# A Nanobody on an Alanine-Lined Face of a DUF4242 Protein

A loop aspartate stood out on this site, a charged residue close to a cluster of small alanines. The target was a DUF4242 domain-containing protein from Actinomycetes, and the binder was a nanobody, numbered here sequentially along its chain. Structures and outcomes alike were computed, not measured: a computational interface score, rather than any experiment, lay behind every effect on binding reported here. Whether any of these nanobodies binds is unknown.

Target sequence: MPRFMDFHDHLQLPPEAIADIGAGARDGATDAYGVRQVELYHNPEGKVWCVLEAPDEDAVRKHHAALDVPCGHVHRVESLM

Starting nanobody sequence: QVQLQESGGGLVQAGGSLRLSCAASGRTFSLYAVGWFRQAPGKEREFVATVNRSGSTTVYADFVKGRFTLSRDNAKNMVYLQMNSLKPEDTAVYYCGASRLFYLYENAERYAYWGQGTQVTVSS

The predicted pose of the binder on its target:
């Protein structure tokens, strides 16, 4: 399944949301658009990086729309390791 | 931490309409995604529709084919399923399920809280 990365310049996630996203990632859960959370990174400035697996970029954009989160550039990525 | 109660079920003739309601007790209902599922006797609980926390996005099962509309009113802690053009095969107990999930899921196991269900019977 294709892998995508995207970036949120400022995104605040409540602890219960982080716990739920983490549980879904560990279980390999996919949402209604076929999107699976692979990795979720943040820093002290409130920046967030998502690594997702999805059938295509449109699925990633629908996934973000369902969160009411702006969806900027979405980059298809592949692991070099 | 949320209690759900469905209402609006009943007996209706094929081609008719019903509006199901899911009422929540609790001040944090707006933090929950809400889904409707149905279960006919001897069958597994089947996905019907789900709506995100804000009400901005809905996903419907393929069999809905535009016949049902899901909406929510967070000010009233209500979710509504408008069911039009009902068919006998829509006969089932309808359940609303909720979870603090930010993502939308069709899988019932992702929903933590459930109502008691409301019977919908569609006669030919």
């Amino acid at each position: 399944m294709p892998r995508f990365m995207d970036f949120h310049d400022h995104l605040q996630l409540p602890p219960e949301a982080i716990a739920d996203i983490g549980a879904g990632a560990r279980d390999g859960a996919t949402d209604a658009y076929g999107v699976r959370q692979v990795e979720l990174y943040h820093n002290p400035e409130g920046k967030v990086w998502c690594v997702l697996e999805a059938p295509d970029e449109d699925a990633v954009r629908k996934h973000h729309a369902a969160l009411d989160v702006p969806c900027g550039h979405v980059h298809r990525v592949e692991s070099l390791m | 931490q949320v209690q759900l109660q469905e209402s609006g079920g009943g007996l209706v003739q094929a081609g008719g309409s019903l509006r199901l309601s899911c009422a929540a007790s609790g001040r944090t209902f707006s933090l929950y995604a809400v889904g409707w599922f149905r279960q006919a006797p001897g069958k597994e609980r089947e996905f019907v529709a789900t709506v995100n926390r804000s009400g901005s996005t809905t996903v419907y099962a393929d069999f809905v084919k535009g016949r049902f509309t899901l909406s929510r009113d967070n000010a009233k802690n209500m979710v509504y399923l408008q069911m039009n053009s009902l068919k006998p095969e829509d006969t089932a107990v309808y359940y609303c399920g909720a979870s603090r999930l930010f993502y939308l899921y069709e899988n019932a196991e992702r929903y933590a809280y459930w109502g008691q269900g409301t019977q919908v019977t569609v006669s030919s």

That aspartate was the target's Asp68. In the starting model, Ser54 and Ser56 of the nanobody's CDR2 hydrogen-bonded to it, while Asn52 bonded to the backbone of the target's Ala66. CDR3 covered the rest of the site, with Leu104 pairing backbone to backbone with the target's Ala32.

Each mutant was compared with the parent, the best design so far. The starting design was the first parent.

## 1. Thr57→Ala with Glu106→Asp

The mutant carrying these CDR2 and CDR3 changes was favored by the calculation over the parent. Ala57 still touched the target's Ala66, as Thr57 had, and Asp106 still lay against the target's Ala32, as Glu106 had. The contacts therefore did not explain the gain, and neither change could be credited alone. Both were carried into the new parent.

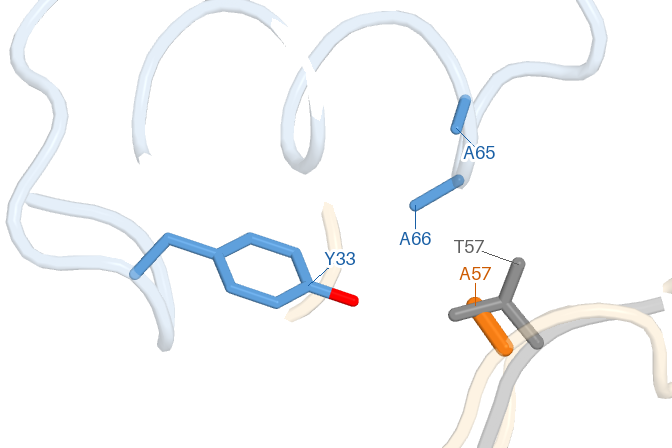
Close-up of Thr57→Ala near the target's Tyr33, Ala65 and Ala66, with the old side chain gray, the new one orange and target residues blue. Dashes in these pictures mark polar contacts in a single prediction; only those that persist from model to model count as bonds in the text.

## 2. Ser56→Gly with Phe102→Ile

This double mutant scored below the parent. In CDR2, Ser56 had hydrogen-bonded to the target's Asp68, and Gly56 made no lasting contact, presumably because glycine has no side chain to offer. In CDR3, Phe102 had touched the target's Glu16 and Ala17; Ile102 kept Ala17 and added Ile21 and Leu67. Nearby, Tyr103 exchanged a hydrogen bond to the target's Gln37 for one to His63, and Leu104 reached Tyr33. The parent was kept.

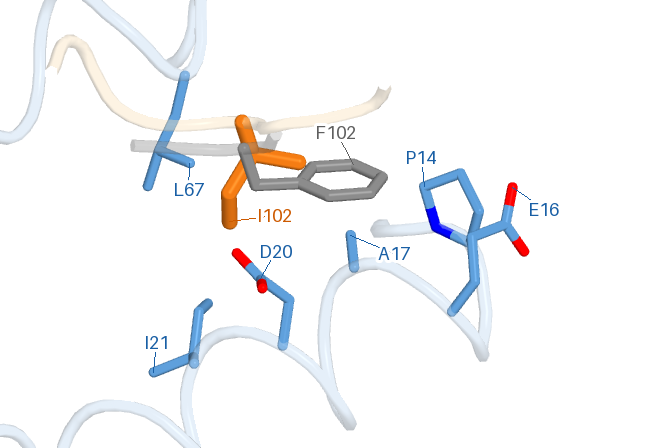
Close-up of Phe102→Ile near the target's Pro14, Glu16, Ala17, Asp20, Ile21 and Leu67.

## 3. Val59→Ser with Tyr105→Asp

By the score, this mutant was far inferior to the parent. Val59, in CDR2, had rested against the target's Ala32 and Tyr33, and Tyr105, in CDR3, against Thr30 and Asp31. Neither replacement could be placed reliably in the model. Serine, smaller and more polar than valine, was probably a poor substitute for its nonpolar contact, but the pair did not show which change mattered more. The parent stood.

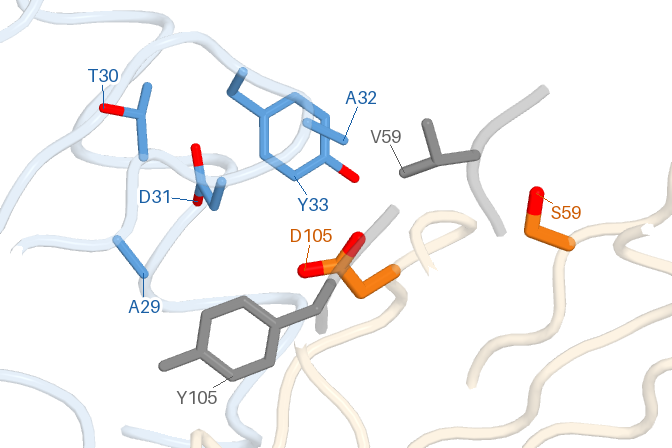
Close-up of Tyr105→Asp and Val59→Ser near the target's Ala29, Thr30, Asp31, Ala32 and Tyr33.

## 4. Leu104→Phe

This single CDR3 change was strongly disfavored by the calculation. Leu104 had joined its backbone to that of the target's Ala32, and in the starting model its side chain had also met Ala66. Phe104 had no dependable position. The aromatic ring was perhaps too bulky for a place that leucine filled well. The parent was unchanged.

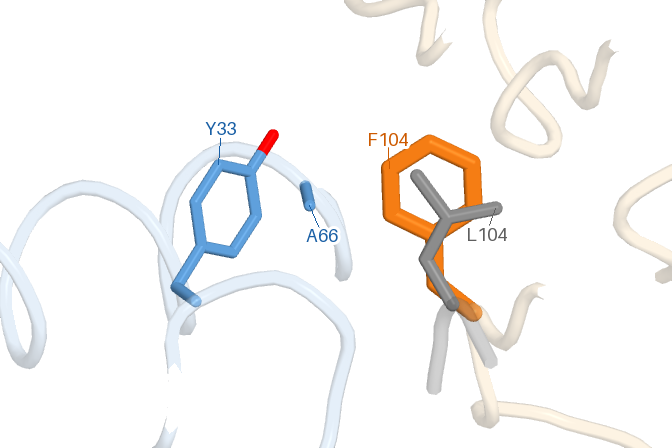
Close-up of Leu104→Phe near the target's Tyr33 and Ala66.

## 5. Val59→Trp with Asp106→Ile

The mutant was inferior to the parent by the score. Trp59 still met the target's Ala32 and Tyr33, and Ile106 still met Ala32. Phe102 gained the target's Leu67 and Leu104 gained Tyr33, while Tyr103 gave up its hydrogen bond to Gln37. Tryptophan may have been larger than the site near Val59 could comfortably take, though the paired change left that unproven. Neither change was kept.

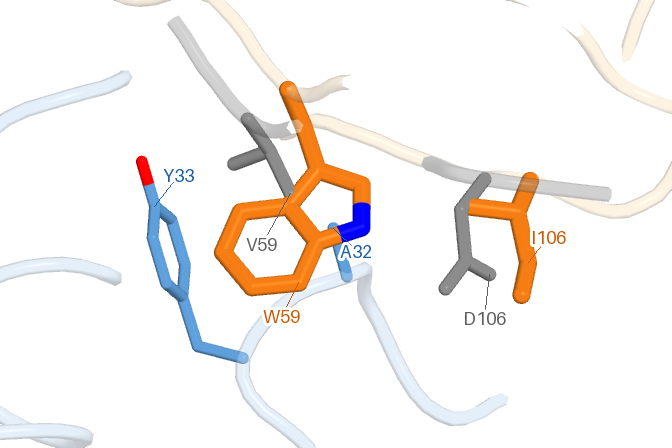
Close-up of Val59→Trp and Asp106→Ile near the target's Ala32 and Tyr33.

## 6. Tyr103→Pro with Tyr105→Pro

Two prolines in CDR3 put this mutant far below the parent in score. Tyr103 had lain against the target's Ile21, Gln37, His63 and Leu67, with a hydrogen bond to Gln37, and Tyr105 had covered Thr30 and Asp31. Neither proline settled into a credible placement. Proline's rigid ring probably did not suit the loop shape that the tyrosines had allowed. The parent remained.

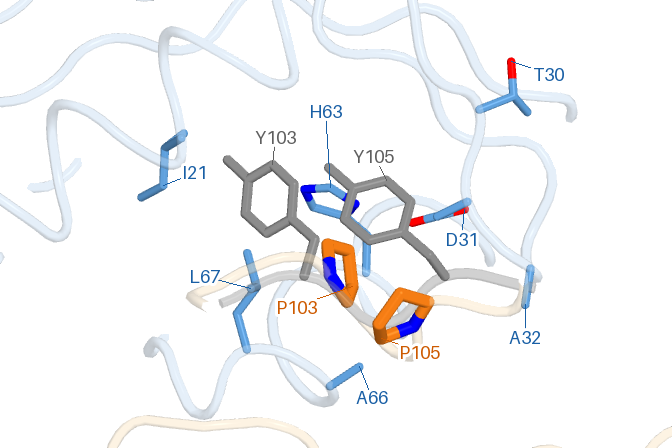
Close-up of Tyr103→Pro and Tyr105→Pro near the target's Ile21, Thr30, Asp31, Ala32, His63, Ala66 and Leu67.

## 7. Ser54→His

Replacing this CDR2 serine was disfavored by the calculation. Ser54 had hydrogen-bonded to the target's Asp68; His54 kept that bond and leaned against the same aspartate as well. Its contacts looked at least as good as before, so they did not account for the lower score. The parent retained Ser54.

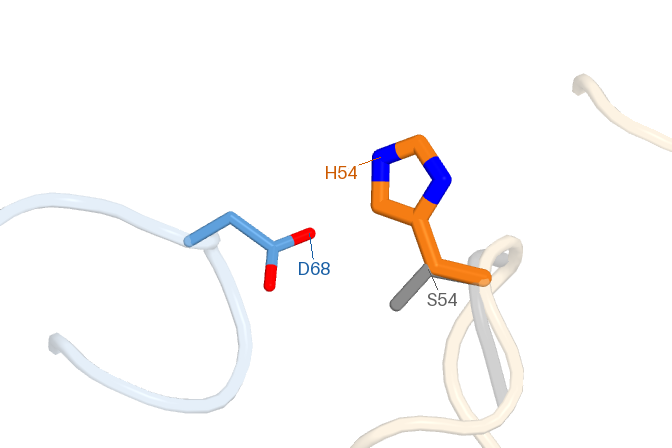
Close-up of Ser54→His near the target's Asp68.

## 8. Ser56→Thr with Val59→Ile

The score placed this CDR2 double mutant below the parent. Thr56 preserved the hydrogen bond to the target's Asp68, and Ile59 preserved the contacts with Ala32 and Tyr33. Each new side chain was one carbon larger than the old, and slight crowding was a possible cause, although the listed contacts did not reveal it. The parent kept Ser56 and Val59.

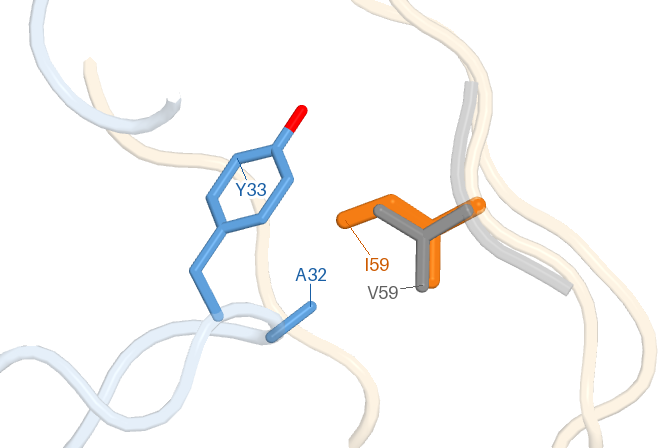
Close-up of Val59→Ile near the target's Ala32 and Tyr33.

## 9. Asn52→Val with Tyr105→Met

Far inferior by the score, this mutant lost a defined position for both new side chains. Asn52, in CDR2, had used its side chain to hydrogen-bond to the backbone of the target's Ala66, and Tyr105 had touched Thr30 and Asp31. Valine's side chain cannot form a hydrogen bond, a likely part of the loss, but Met105 changed at the same time. The parent was retained.

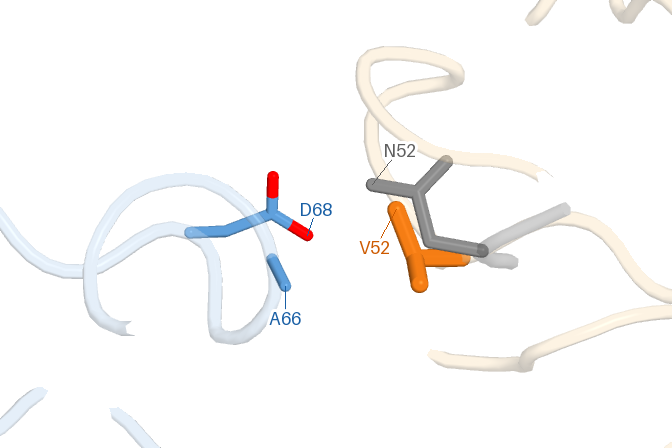
Close-up of Asn52→Val near the target's Ala66 and Asp68.

## 10. Tyr105→Pro

Made alone, this CDR3 change was heavily disfavored by the calculation. The tyrosine's contacts with the target's Thr30 and Asp31 gave way to a proline with no trustworthy placement. Proline at 105 was thus enough for a large predicted loss without any change at 103, probably again because of its rigidity. Tyr105 stayed in the parent.

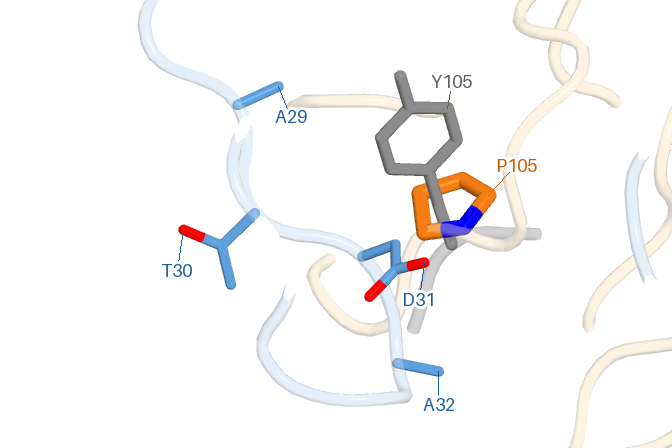
Close-up of Tyr105→Pro near the target's Ala29, Thr30, Asp31 and Ala32.

## 11. Leu104→Ser with Asp106→Leu

These two CDR3 changes left the mutant scoring far below the parent. Leu104 had formed the backbone pairing with the target's Ala32, which Asp106 also touched. Neither Ser104 nor Leu106 was modelled in a reliable position. Serine, small and polar, probably could not replace leucine's nonpolar bulk, but the contribution of Leu106 was not separated. Both changes were dropped.

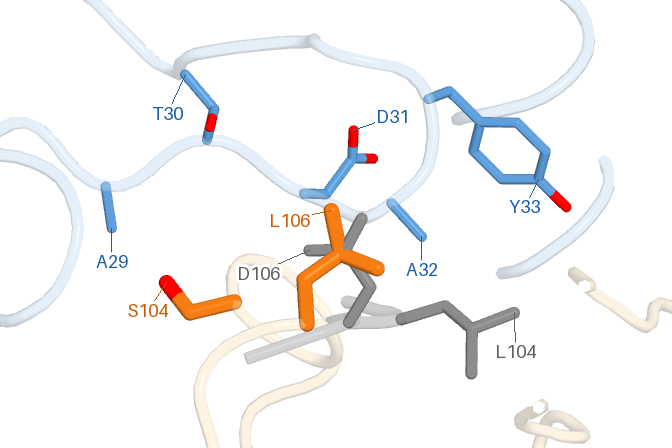
Close-up of Leu104→Ser and Asp106→Leu, with the variant laid onto the earlier design's pose, near the target's Ala29, Thr30, Asp31, Ala32 and Tyr33.

## 12. Ser56→Ile

The mutant with this lone CDR2 change was inferior to the parent by the score. The serine's hydrogen bond to the target's Asp68 disappeared, and Ile56 found no stable partner on the target. A purely nonpolar side chain cannot hydrogen-bond to a charged aspartate, which probably explained the drop. Ser56 was kept.

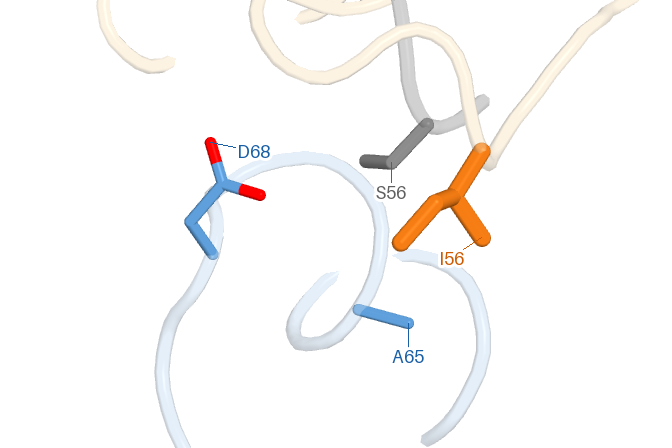
Close-up of Ser56→Ile near the target's Ala65 and Asp68.

## 13. Tyr105→Ser

This CDR3 change was neither favored nor disfavored by the calculation; mutant and parent were roughly level. Ser105 gave up the target's Thr30 and Asp31 for a faint touch on Ala32. Leu101 gained Asp20, whereas Tyr103 lost its contacts with Ile21 and His63 and its hydrogen bond to Gln37. So many losses at no clear cost were not explained by the contacts. The parent kept Tyr105.

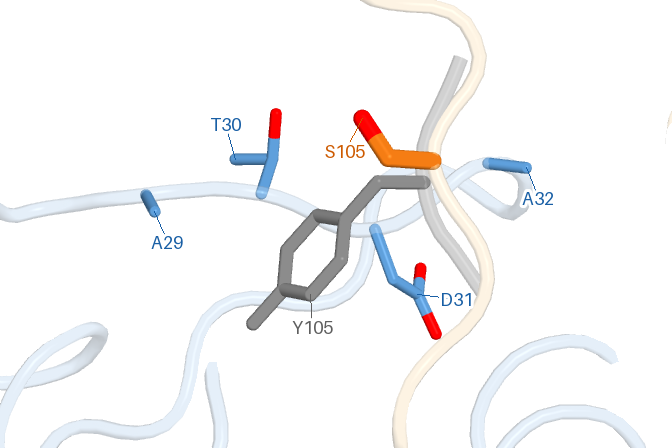
Close-up of Tyr105→Ser near the target's Ala29, Thr30, Asp31 and Ala32.

## 14. Asn52→Lys with Tyr105→Arg

The calculation strongly disfavored this mutant. The hydrogen bond from Asn52 to the backbone of the target's Ala66 and the contacts of Tyr105 with Thr30 and Asp31 had no dependable replacements. Lysine, longer than asparagine and charged, may not have fitted the same place, but Arg105 could equally have contributed. The parent was unaltered.

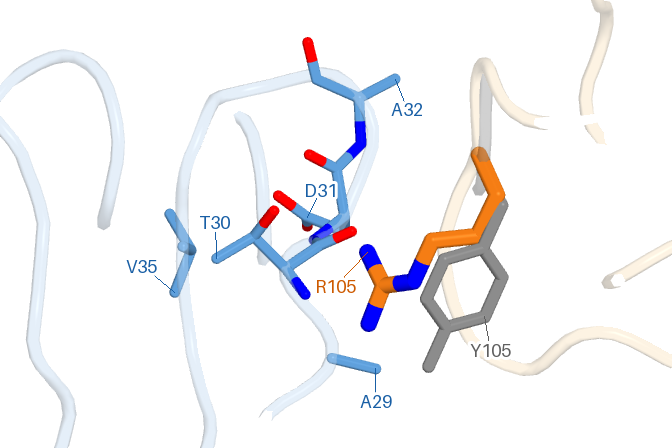
Close-up of Tyr105→Arg, with the variant laid onto the earlier design's pose, near the target's Ala29, Thr30, Asp31, Ala32 and Val35.

## 15. Leu104→Gly with Asp106→Glu

This CDR3 mutant was far inferior to the parent by the score, and neither new residue had a convincing placement against the target's Ala32. Glu106 had been accommodated in the starting model beside Leu104, so suspicion fell on Gly104, which lacks leucine's nonpolar side chain. The pair alone could not prove it. The parent stayed as it was.

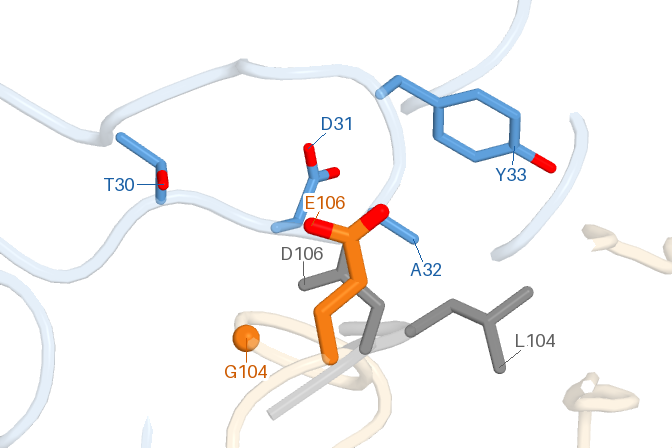
Close-up of Leu104→Gly and Asp106→Glu, with the variant laid onto the earlier design's pose, near the target's Thr30, Asp31, Ala32 and Tyr33.

## 16. Ala112→Asp

This change, late in CDR3, was favored by the calculation. Neither Ala112 nor Asp112 held a steady contact with the target; the one recorded difference was that Leu101 now met the target's Asp20. Any benefit was therefore indirect, and its cause was unclear. Asp112 joined Ala57 and Asp106 in the new parent.

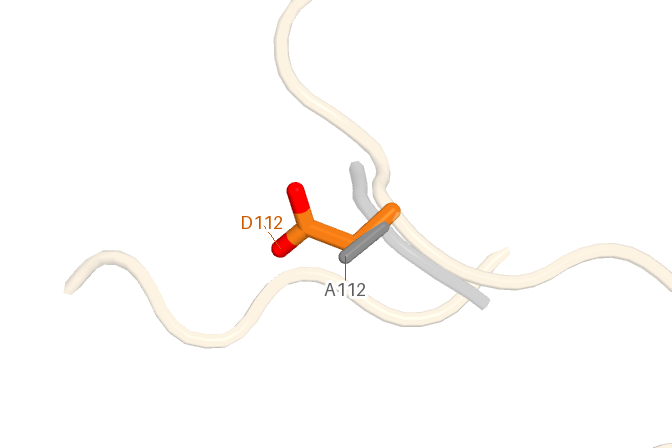
Close-up of Ala112→Asp, with no target residue near enough to be drawn.

## 17. Arg110→Ile

The mutant scored below the parent. Arg110, in CDR3, had only grazed the target's Asp27 and Ala29, and Ile110 grazed Ala29 alone. Arg53 and Arg100 gained salt bridges with Asp20, and Leu101 gained Gly24, but Ala57 left Ala66, and Phe102 left Pro14 and Glu16. Isoleucine's lack of a positive charge to face Asp27 may have contributed. Arg110 was retained.

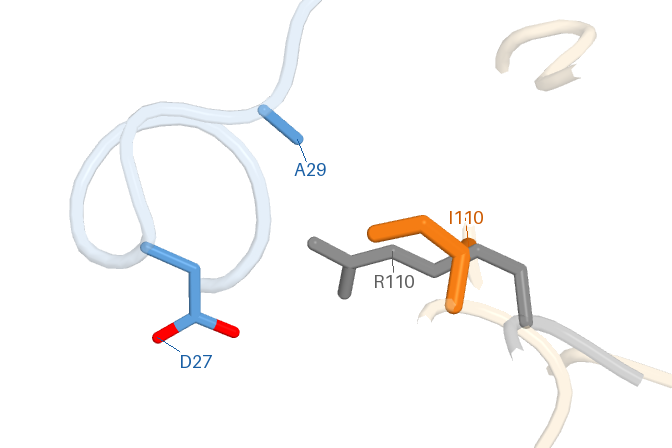
Close-up of Arg110→Ile near the target's Asp27 and Ala29.

## 18. Tyr103→Ile with Asp106→Ile

This CDR3 pair was favored over the parent by a large margin in the calculation. Tyr103 had touched the target's Ile21, Asp31, His63 and Leu67 and hydrogen-bonded to Gln37 and His63. Ile103 kept Ile21, Asp31 and Leu67 but lost both bonds. Ile106 still met Ala32, and Phe102 lost Asp20. Nonpolar side chains probably suited Ile21, Leu67 and Ala32, though the two changes were not separated. Both entered the new parent.

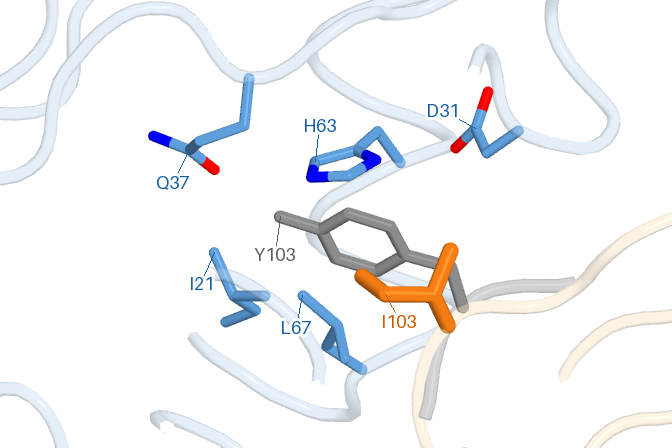
Close-up of Tyr103→Ile near the target's Ile21, Asp31, Gln37, His63 and Leu67.

## 19. Tyr105→Ile

By the score, this mutant was far inferior to the parent. Tyr105 had covered the target's Ala29, Thr30 and Asp31; Ile105 only brushed the last two. Arg53 gained a salt bridge with Asp20, Leu104 gained Tyr33 and Arg110 gained Ala29, while Leu101 lost Asp20 and Phe102 lost Pro14 and Glu16. Isoleucine has no polar group to offer Thr30 or Asp31, a plausible handicap. Tyr105 was kept.

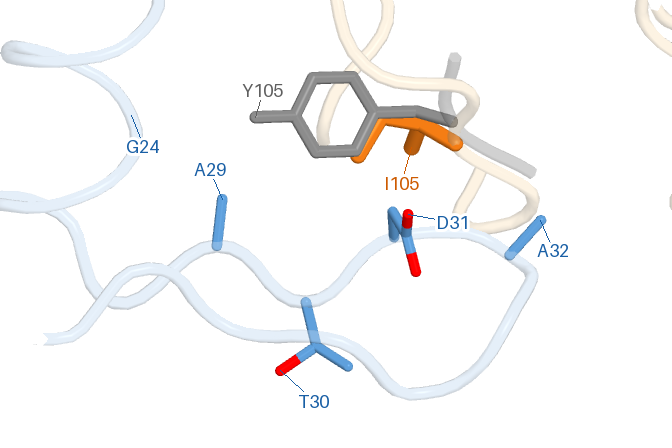
Close-up of Tyr105→Ile near the target's Gly24, Ala29, Thr30, Asp31 and Ala32.

## The final design

The best design overall was the mutant from section 18, which scored far above the starting nanobody. It carried Thr57→Ala, Tyr103→Ile, Glu106→Ile and Ala112→Asp.

Final nanobody sequence: QVQLQESGGGLVQAGGSLRLSCAASGRTFSLYAVGWFRQAPGKEREFVATVNRSGSATVYADFVKGRFTLSRDNAKNMVYLQMNSLKPEDTAVYYCGASRLFILYINAERYDYWGQGTQVTVSS

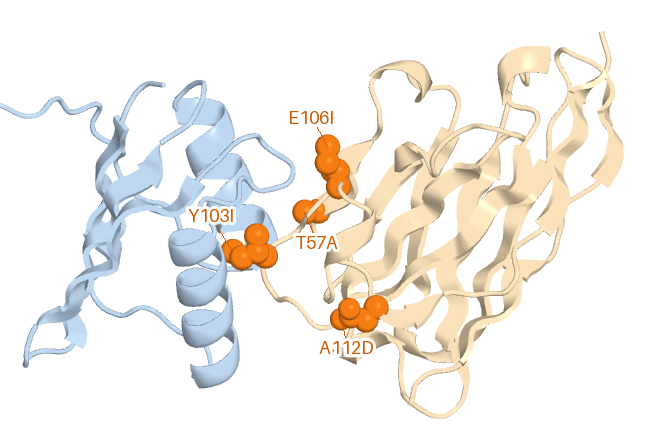
The whole final complex, with the target pale blue, the nanobody pale orange and the side chains that differ from the start shown as orange spheres.

## What this target wanted from a binder

The predictions favored small, hydrogen-bonding side chains in CDR2 opposite the target's Asp68. Serine at 56 outscored glycine and isoleucine, which lost the bond, and also threonine, which kept it; only isoleucine was tested alone. Serine at 54 outscored histidine. Asparagine at 52, bonded to the backbone of Ala66, was best left alone, though both of its replacements came with changes at 105. Valine at 59 suited Ala32 and Tyr33 better than serine, tryptophan or isoleucine, always in paired tests.

In CDR3, leucine at 104 was the firmest requirement: phenylalanine alone brought a large predicted loss, as did the pairs containing serine or glycine. Tyrosine at 105 was preferred near Thr30 and Asp31. Proline and isoleucine there were each strongly disfavored alone, while serine broke even in an earlier parent. Isoleucines at 103 and 106 were favored together against the nonpolar surface of Ile21, Leu67 and Ala32, but isoleucine at 106 had accompanied a loss when paired with tryptophan at 59. Arginine at 110, near acidic Asp27, was preferred to isoleucine.

The predictions thus advised against proline at 105, against replacing Leu104, and against giving up the hydrogen bond from position 56 to Asp68. They also showed that preserved contacts did not guarantee a preserved score, and that a change such as Ala112→Asp could raise the score without touching the target at all.